# Minibinder variants against the Streptomyces A-factor-binding protein

The target was the A-factor-binding protein from Streptomyces.

Target sequence: MATQQRALRTRRRVIEAAAAVFDEHGYASASITDILRAAGVTKGALYFHFDSKEALARSVMAEQRRSVMLTNTGLHAQTVIDITHGVARSFATNTLLRAGVRLTVEQGVLGESDPGMYHWWTELCRSQLMLAKDHGELRPGASPEDLAYMIIGSFTGVQLLSAVACDRADLVERLTTWWRVALPGMVQESVLPRLRPHGSADVIAMVNGTSASHCCGDALC

Starting binder sequence: DENDGAYEADLDKEFDNEDLEAGLQFAKNLMEEAPDDPEAQDKARRIRRVLMRIYRRWVRQGRIR

Here is the predicted structure of the unmutated complex.
């Protein structure tokens, strides 16, 4: 009885174990046996929740949505910068995110291409750029759709090169440089000096907060 | 369920005889423990159905008794 209830509630443990295995080995080299050992679950419990290794990998990919950090600094263009920095600055400590991004990039090994996570990230950025446009932050003629596509495509390329070259040690610096180069073409000249290409203080605090600092130095008491 | 083909192929590949017996018992226990959960009931019936098809095939093939 307790073993069966534990199996029913083990979906999250399986996803987390799978993420660790996929992050370390990649999809092709990861085995169901390694995932079962890492999760401490039976084959019946795993296959109750997931039809296949591919279905499990797609669930790990979808967990990227939980890593989104949305800031409200008064500039919607800053929210977009902060989305990218939230991801970039979280790679070192967030195994689900690393595995999900790796799987999203390496989709060719999953059989059928599924652009769903790229569409999700692009739509998230596009929606924030629509708000930036509505608030007069973007240059005349800027297309939120085209900008979102370029931002997601550029982030994907920068993080991939950084991951291969130095285990993402320079990713935040590379992303910051990219924003410094790109922003003058995206935003009004009056807005540009108010933006932080390295990420706002708010997104940096959010990243550090997920490291479980519970010091109540900002309390209203 | 006619869309179980890939699911069954994966289970046939990954399960041994002990896994099959344990999986059938898991499905039975789940149906008994979660009578008010329609999604759990459907999933448990599906895995049981697929494992029983594998069991019958293995008996025909002489892999088990």
């Amino acid at each position: 009885m307790a073993t069966q209830q534990r199996a029913l509630r083990t979906r999250r443990r399986v996803i987390e174990a799978a993420a660790a295995v996929f992050d370390e080995h990649g999809y092709a080299s990861a085995s169901i046996t390694d995932i079962l050992r890492a999760a401490g679950v039976t084959k019946g419990a795993l296959y109750f929740h997931f039809d296949s290794k591919e279905a499990l990998a797609r669930s790990v990919m979808a967990e990227q949505r939980r890593s989104v950090m949305l800031t409200n600094t008064g500039l919607h263009a800053q929210t977009v910068i902060d989305i990218t920095h939230g991801v970039a600055r979280s790679f070192a400590t967030n195994t689900l995110l690393r595995a999900g991004v790796r799987l999203t990039v390496e989709q060719g090994v999953l059989g059928e291409s599924d652009p769903g996570m790229y569409h999700w990230w692009t739509e998230l950025c596009r929606s924030q750029l629509m708000l930036a446009k509505d608030h007069g932050e973007l240059r005349p003629g800027a297309s939120p759709e085209d900008l979102a596509y370029m931002i997601i495509g550029s982030f994907t390329g920068v993080q991939l090169l950084s991951a291969v070259a130095c285990d993402r040690a320079d990713l935040v610096e590379r992303l910051t440089t990219w924003w410094r180069v790109a922003l003058p073409g995206m935003v009004q000249e009056s807005v540009l000096p108010r933006l932080r290409p390295h990420g706002s203080a708010d997104v940096i605090a959010m990243v550090n907060g997920t490291s479980a600092s519970h010091c109540c130095g900002d309390a209203l008491c | 369920d006619e869309n179980d083909g890939a699911y069954e192929a994966d289970l046939d590949k990954e399960f041994d005889n002990e896994d099959l017996e344990a999986g059938l018992q898991f499905a039975k226990n789940l149906m008994e423990e979660a009578p008010d959960d329609p999604e759990a009931q459907d999933k448990a019936r599906r895995i049981r159905r697929v494992l029983m098809r594998i069991y019958r095939r293995w008996v025909r093939q002489g892999r088990i008794r």

All structures described here were computed, and every binding outcome is a prediction from those models rather than a measurement.

1. R46M replaced an arginine in the binder's third helix that formed a salt bridge with target D51. The variant was predicted to bind more weakly than the starting design, which remained the parent. It could not be placed reliably on the target. Methionine is uncharged, so losing the pairing with D51 was the likely cost.

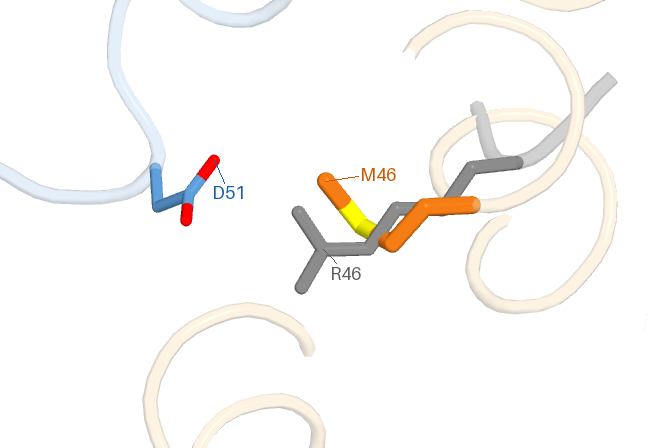
R46M beside target D51, with the old side chain in gray, the new one in orange and the target in blue. Each close-up shows one of several predicted models, with close polar atoms joined by dashes; some don't hold up in repeat predictions, and the text doesn't count them.

2. F15Y changed a binder loop residue that lay against target K43 and Y47, and E33R changed one in helix 2 that only grazed target M1. Predicted binding weakened, and the parent stayed. With no dependable model of the complex, the effects of the added hydroxyl and the reversed charge could not be told apart.

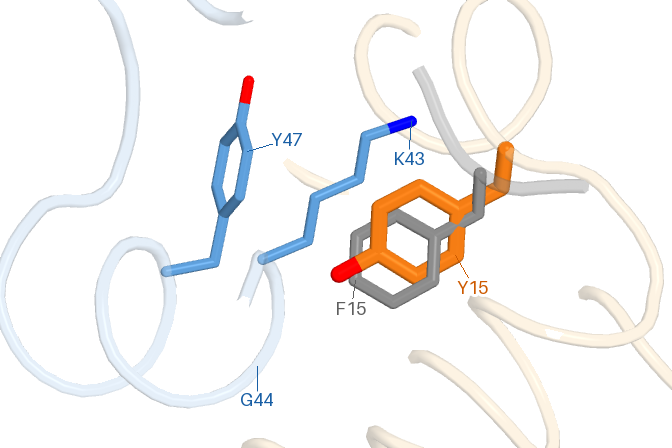
F15Y, overlaid on the parent's pose, near target K43, G44 and Y47.

3. Y7R and R46H came together. Binder Y7, in helix 1, touched target Y47 and D51 and hydrogen-bonded to the Y47 backbone, while binder R46 paired with D51. This variant was predicted to bind more weakly and was dropped. Its placement was uncertain, but arginine lacks tyrosine's ring and histidine is short and mostly neutral, so either mutation could have hurt.

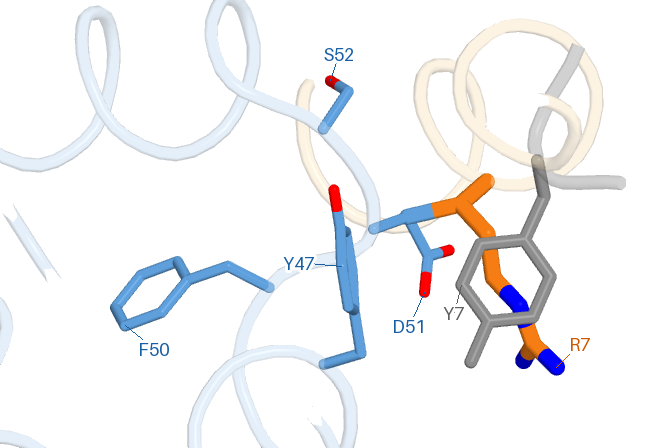
Y7R near target Y47, F50, D51 and S52.

4. D10I altered a helix 1 aspartate that hydrogen-bonded to target Y47 and rested against it and S52, and R46A removed the binder's partner for target D51. The prediction was for weaker binding, so neither was kept. No trustworthy pose emerged. Both new side chains are nonpolar and presumably could not replace the polar interactions.

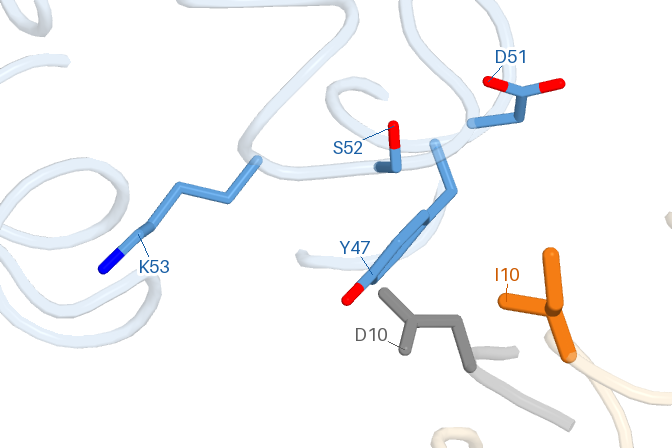
D10I with target Y47, D51, S52 and K53.

5. L11M and E14K changed helix 1 residues that both leaned on target Y47. Binder E14 also touched target I32 and had a backbone hydrogen bond with target K43. The pair was predicted to bind more weakly and was set aside. The new contacts were unresolved, though a lysine close to target K43 may have been repelled.

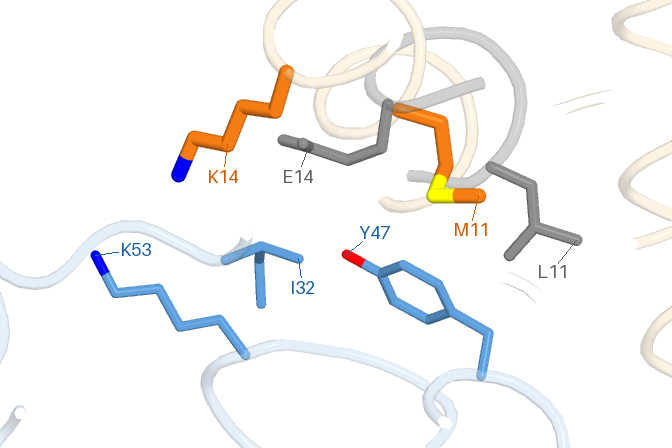
L11M and E14K near target I32, Y47 and K53.

6. F26P replaced the helix 2 phenylalanine that covered target G44, A45 and F48. Modeled binding was weaker, leaving the parent in place. No reliable arrangement of the two chains was found. Proline probably gave up the ring's broad packing surface, and it may also have distorted the helix.

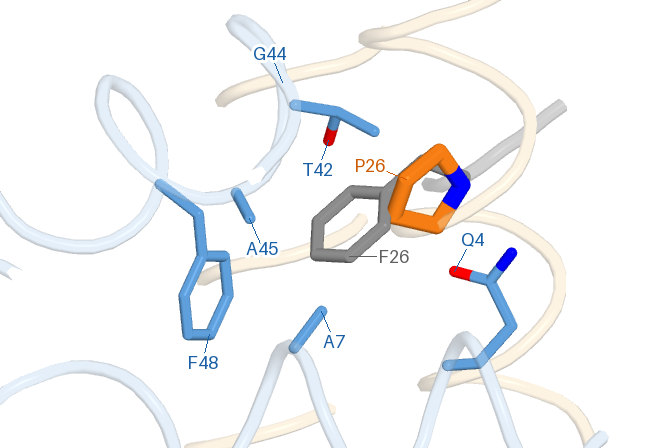
F26P, overlaid on the parent's pose, with target residues including G44, A45 and F48.

7. D10A removed the binder carboxylate that hydrogen-bonded to target Y47, and R46K exchanged the arginine facing target D51 for lysine. The variant was expected to bind more weakly and was discarded. Its pose was unsettled. Alanine cannot make that hydrogen bond, and lysine keeps the charge without arginine's shape, so both may have contributed.

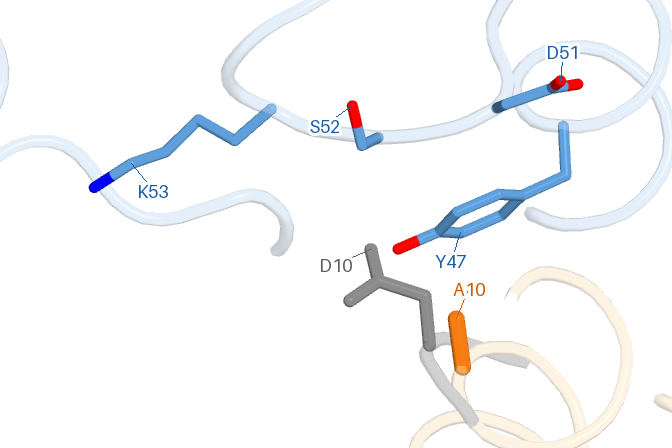
D10A beside target Y47, D51, S52 and K53.

8. D19G and F26L both fell in helix 2, where D19 formed a salt bridge with target K43 and F26 sat over target G44, A45 and F48. Weaker binding was predicted, and the parent was retained. The model was too uncertain to show contacts. Lost charge, glycine's flexibility and leucine's smaller surface were all plausible causes.

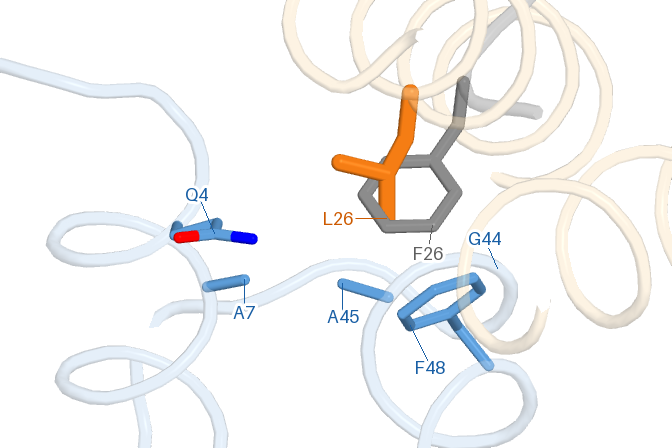
F26L near target Q4, A7, G44, A45 and F48.

9. E33N, at the binder position that brushed target M1, was combined with R46K, at the salt bridge to target D51. This combination was predicted to bind more weakly and went no further. It gave no convincing pose. Because E33 made so little contact, suspicion fell on the lysine, although R46K was never tested alone.

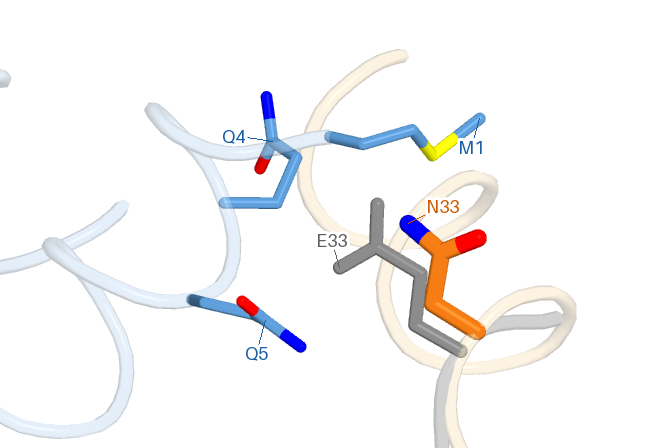
E33N, overlaid on the parent's pose, near target M1, Q4 and Q5.

10. D10E added a methylene to the helix 1 side chain that hydrogen-bonded to target Y47 and touched target S52. The variant was predicted to bind far more tightly and became the parent. E10 had the same partners as D10, so the contacts did not explain the size of the gain. The longer side chain may have reached Y47 with better geometry.

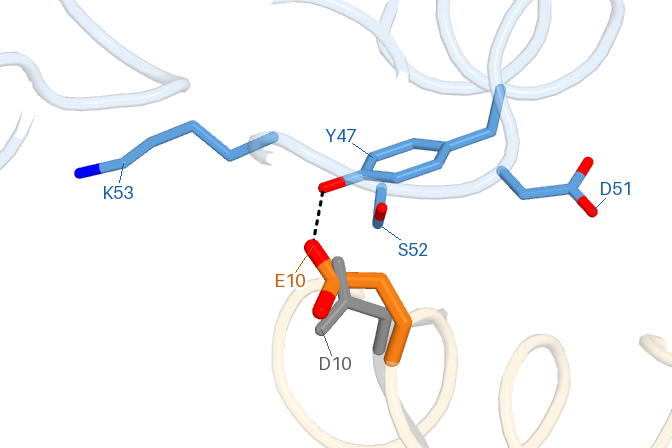
D10E with target Y47, D51, S52 and K53.

11. A22E in helix 2 and D42R in helix 3 changed binder residues that had no consistent contact with the target. Tighter binding was predicted, and both mutations joined E10 in the parent. E22 lay against target T42 and hydrogen-bonded to it and to the backbone of target G44, whereas binder R42 still had no regular partner. That made A22E the likelier contributor, but no variant separated the two.

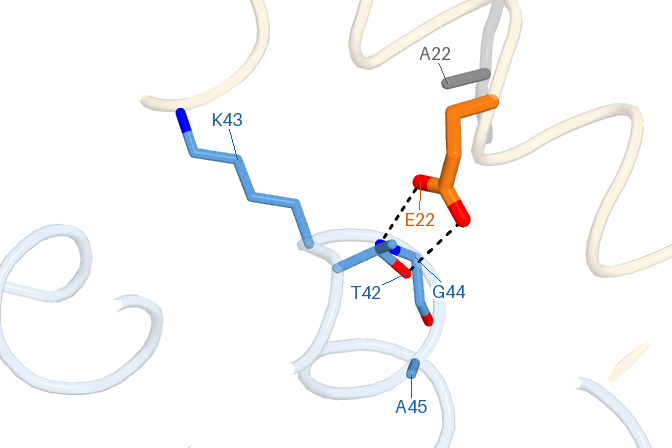
A22E beside target T42, K43, G44 and A45.

12. E33D shortened a helix 2 side chain that made no lasting target contact in this parent. Predicted binding was essentially unchanged, and the parent kept E33. D33 did touch target T3, but that contact at the rim apparently added little.

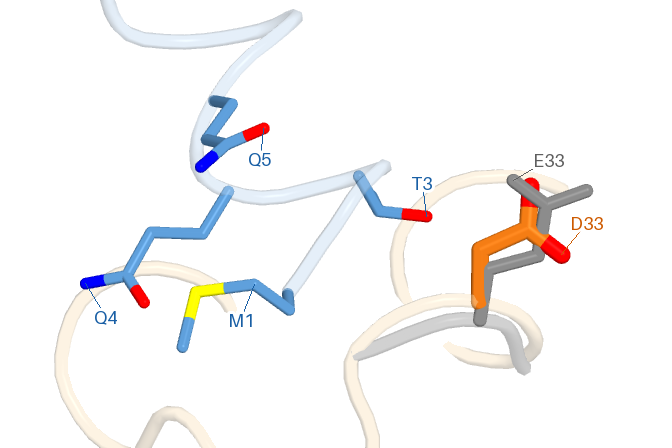
E33D near target M1, T3, Q4 and Q5.

13. E14Q neutralized the helix 1 residue that met target I32, Y47 and, through a backbone hydrogen bond, K43. Alongside it, I47L reshaped a helix 3 residue that touched target Y47. The variant was predicted to bind more tightly and took over as parent. Q14 kept the same contacts, while binder L47 now rested on target G44 and F48. Either easier burial of a neutral amide or a better fit of leucine could have been responsible.

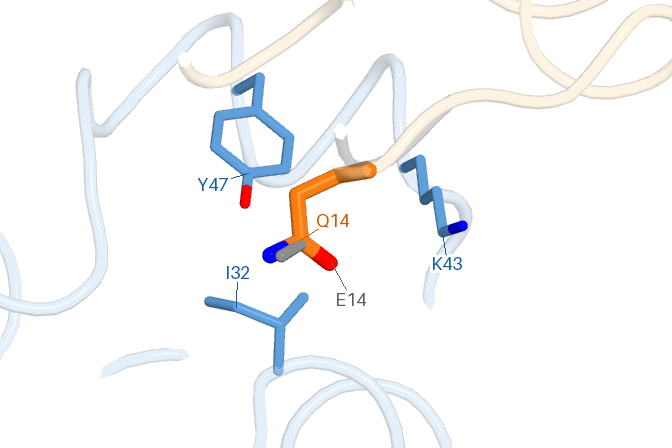
E14Q with target I32, K43 and Y47.

14. F26I put a branched aliphatic side chain in place of the binder ring spanning target G44, A45 and F48. Binding was computed to be weaker, so F26 stayed. I26 reached only G44. Together with the proline and leucine variants, this suggested that the position needed the ring's breadth to cover A45 and F48.

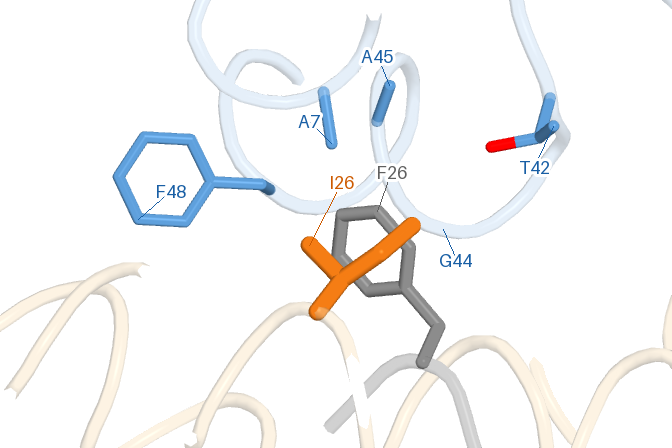
F26I near target A7, T42, G44, A45 and F48.

15. Y7I replaced the binder tyrosine that touched target Y47 and D51 and hydrogen-bonded to the Y47 backbone, and L47M replaced the leucine against target G44 and F48. The variant was predicted to bind far more weakly and was rejected. I7 held on to D51 alone, and binder Q14 lost touch with target I32, while M47 kept leucine's partners. The contacts implicated Y7I, though a cost from L47M could not be excluded.

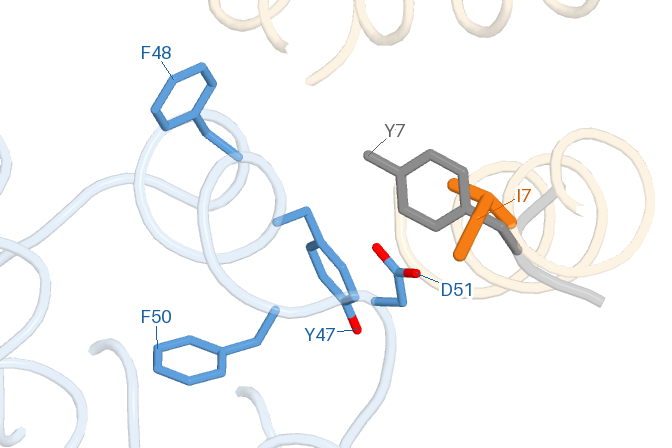
Y7I beside target Y47, F48, F50 and D51.

16. D19M changed the binder aspartate paired with target K43, and L47D changed the leucine lying on target G44 and F48. Much weaker binding was predicted, and the parent stood. The complex could not be modeled with confidence. Giving up a salt bridge and putting a carboxylate against a nonpolar patch were both likely penalties.

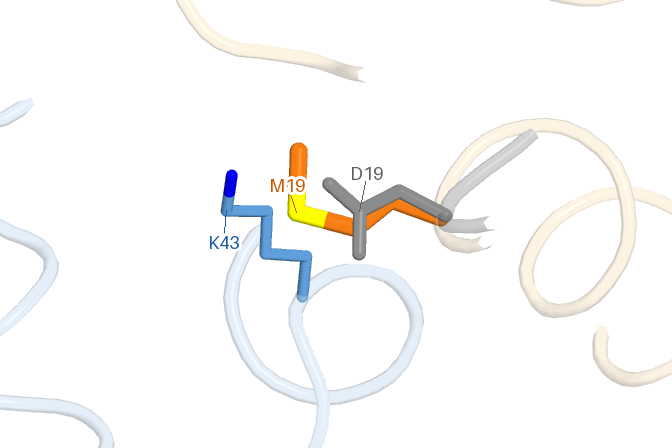
D19M, overlaid on the parent's pose, beside target K43.

The best design was variant 13, which carried D10E, E14Q, A22E, D42R and I47L. It was predicted to bind far more tightly than the start, and its interface was modeled with confidence.

Final binder sequence: DENDGAYEAELDKQFDNEDLEEGLQFAKNLMEEAPDDPEAQRKARRLRRVLMRIYRRWVRQGRIR

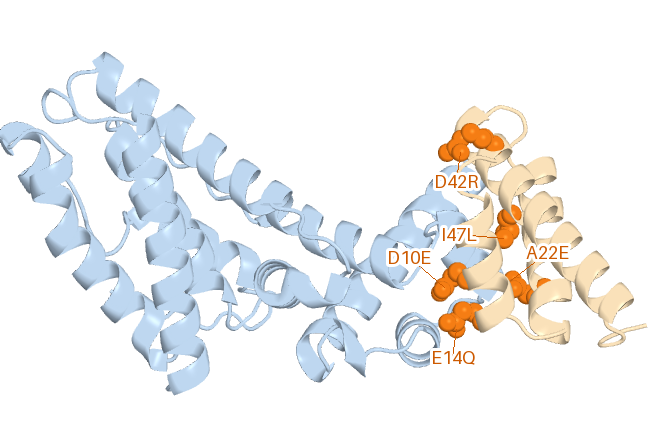
The final complex, with the target in pale blue, the binder in pale orange and the side chains that differ from the start as orange spheres.

The predictions favored a binder that surrounded target Y47 and covered the neighboring G44, A45 and F48. Around Y47, that meant a binder tyrosine at position 7 for packing and a hydrogen bond to the backbone, glutamate rather than aspartate at 10, and further packing from L11, Q14 and F15. Over the neighboring patch, it meant phenylalanine at binder position 26, supported by the nonpolar L30 and L47. Q14 and L47 were favored as a pair, with their shares unknown.

Around this core, the preferred binder offered an aspartate at 19 to target K43, an arginine at 46 to target D51, and a glutamate at 22, introduced together with R42, to target T42 and the G44 backbone. Binder E33 reached target T3 and R6 in the final model, but its contacts varied between models and aspartate had served about equally well.

The predictions argued against losing the ring at binder position 26 or the charge at 46. On the less direct evidence of paired mutations, they also discouraged replacing Y7, removing the carboxylates at 10 and 19, using lysine at 14 or 46, and placing an acidic residue at 47.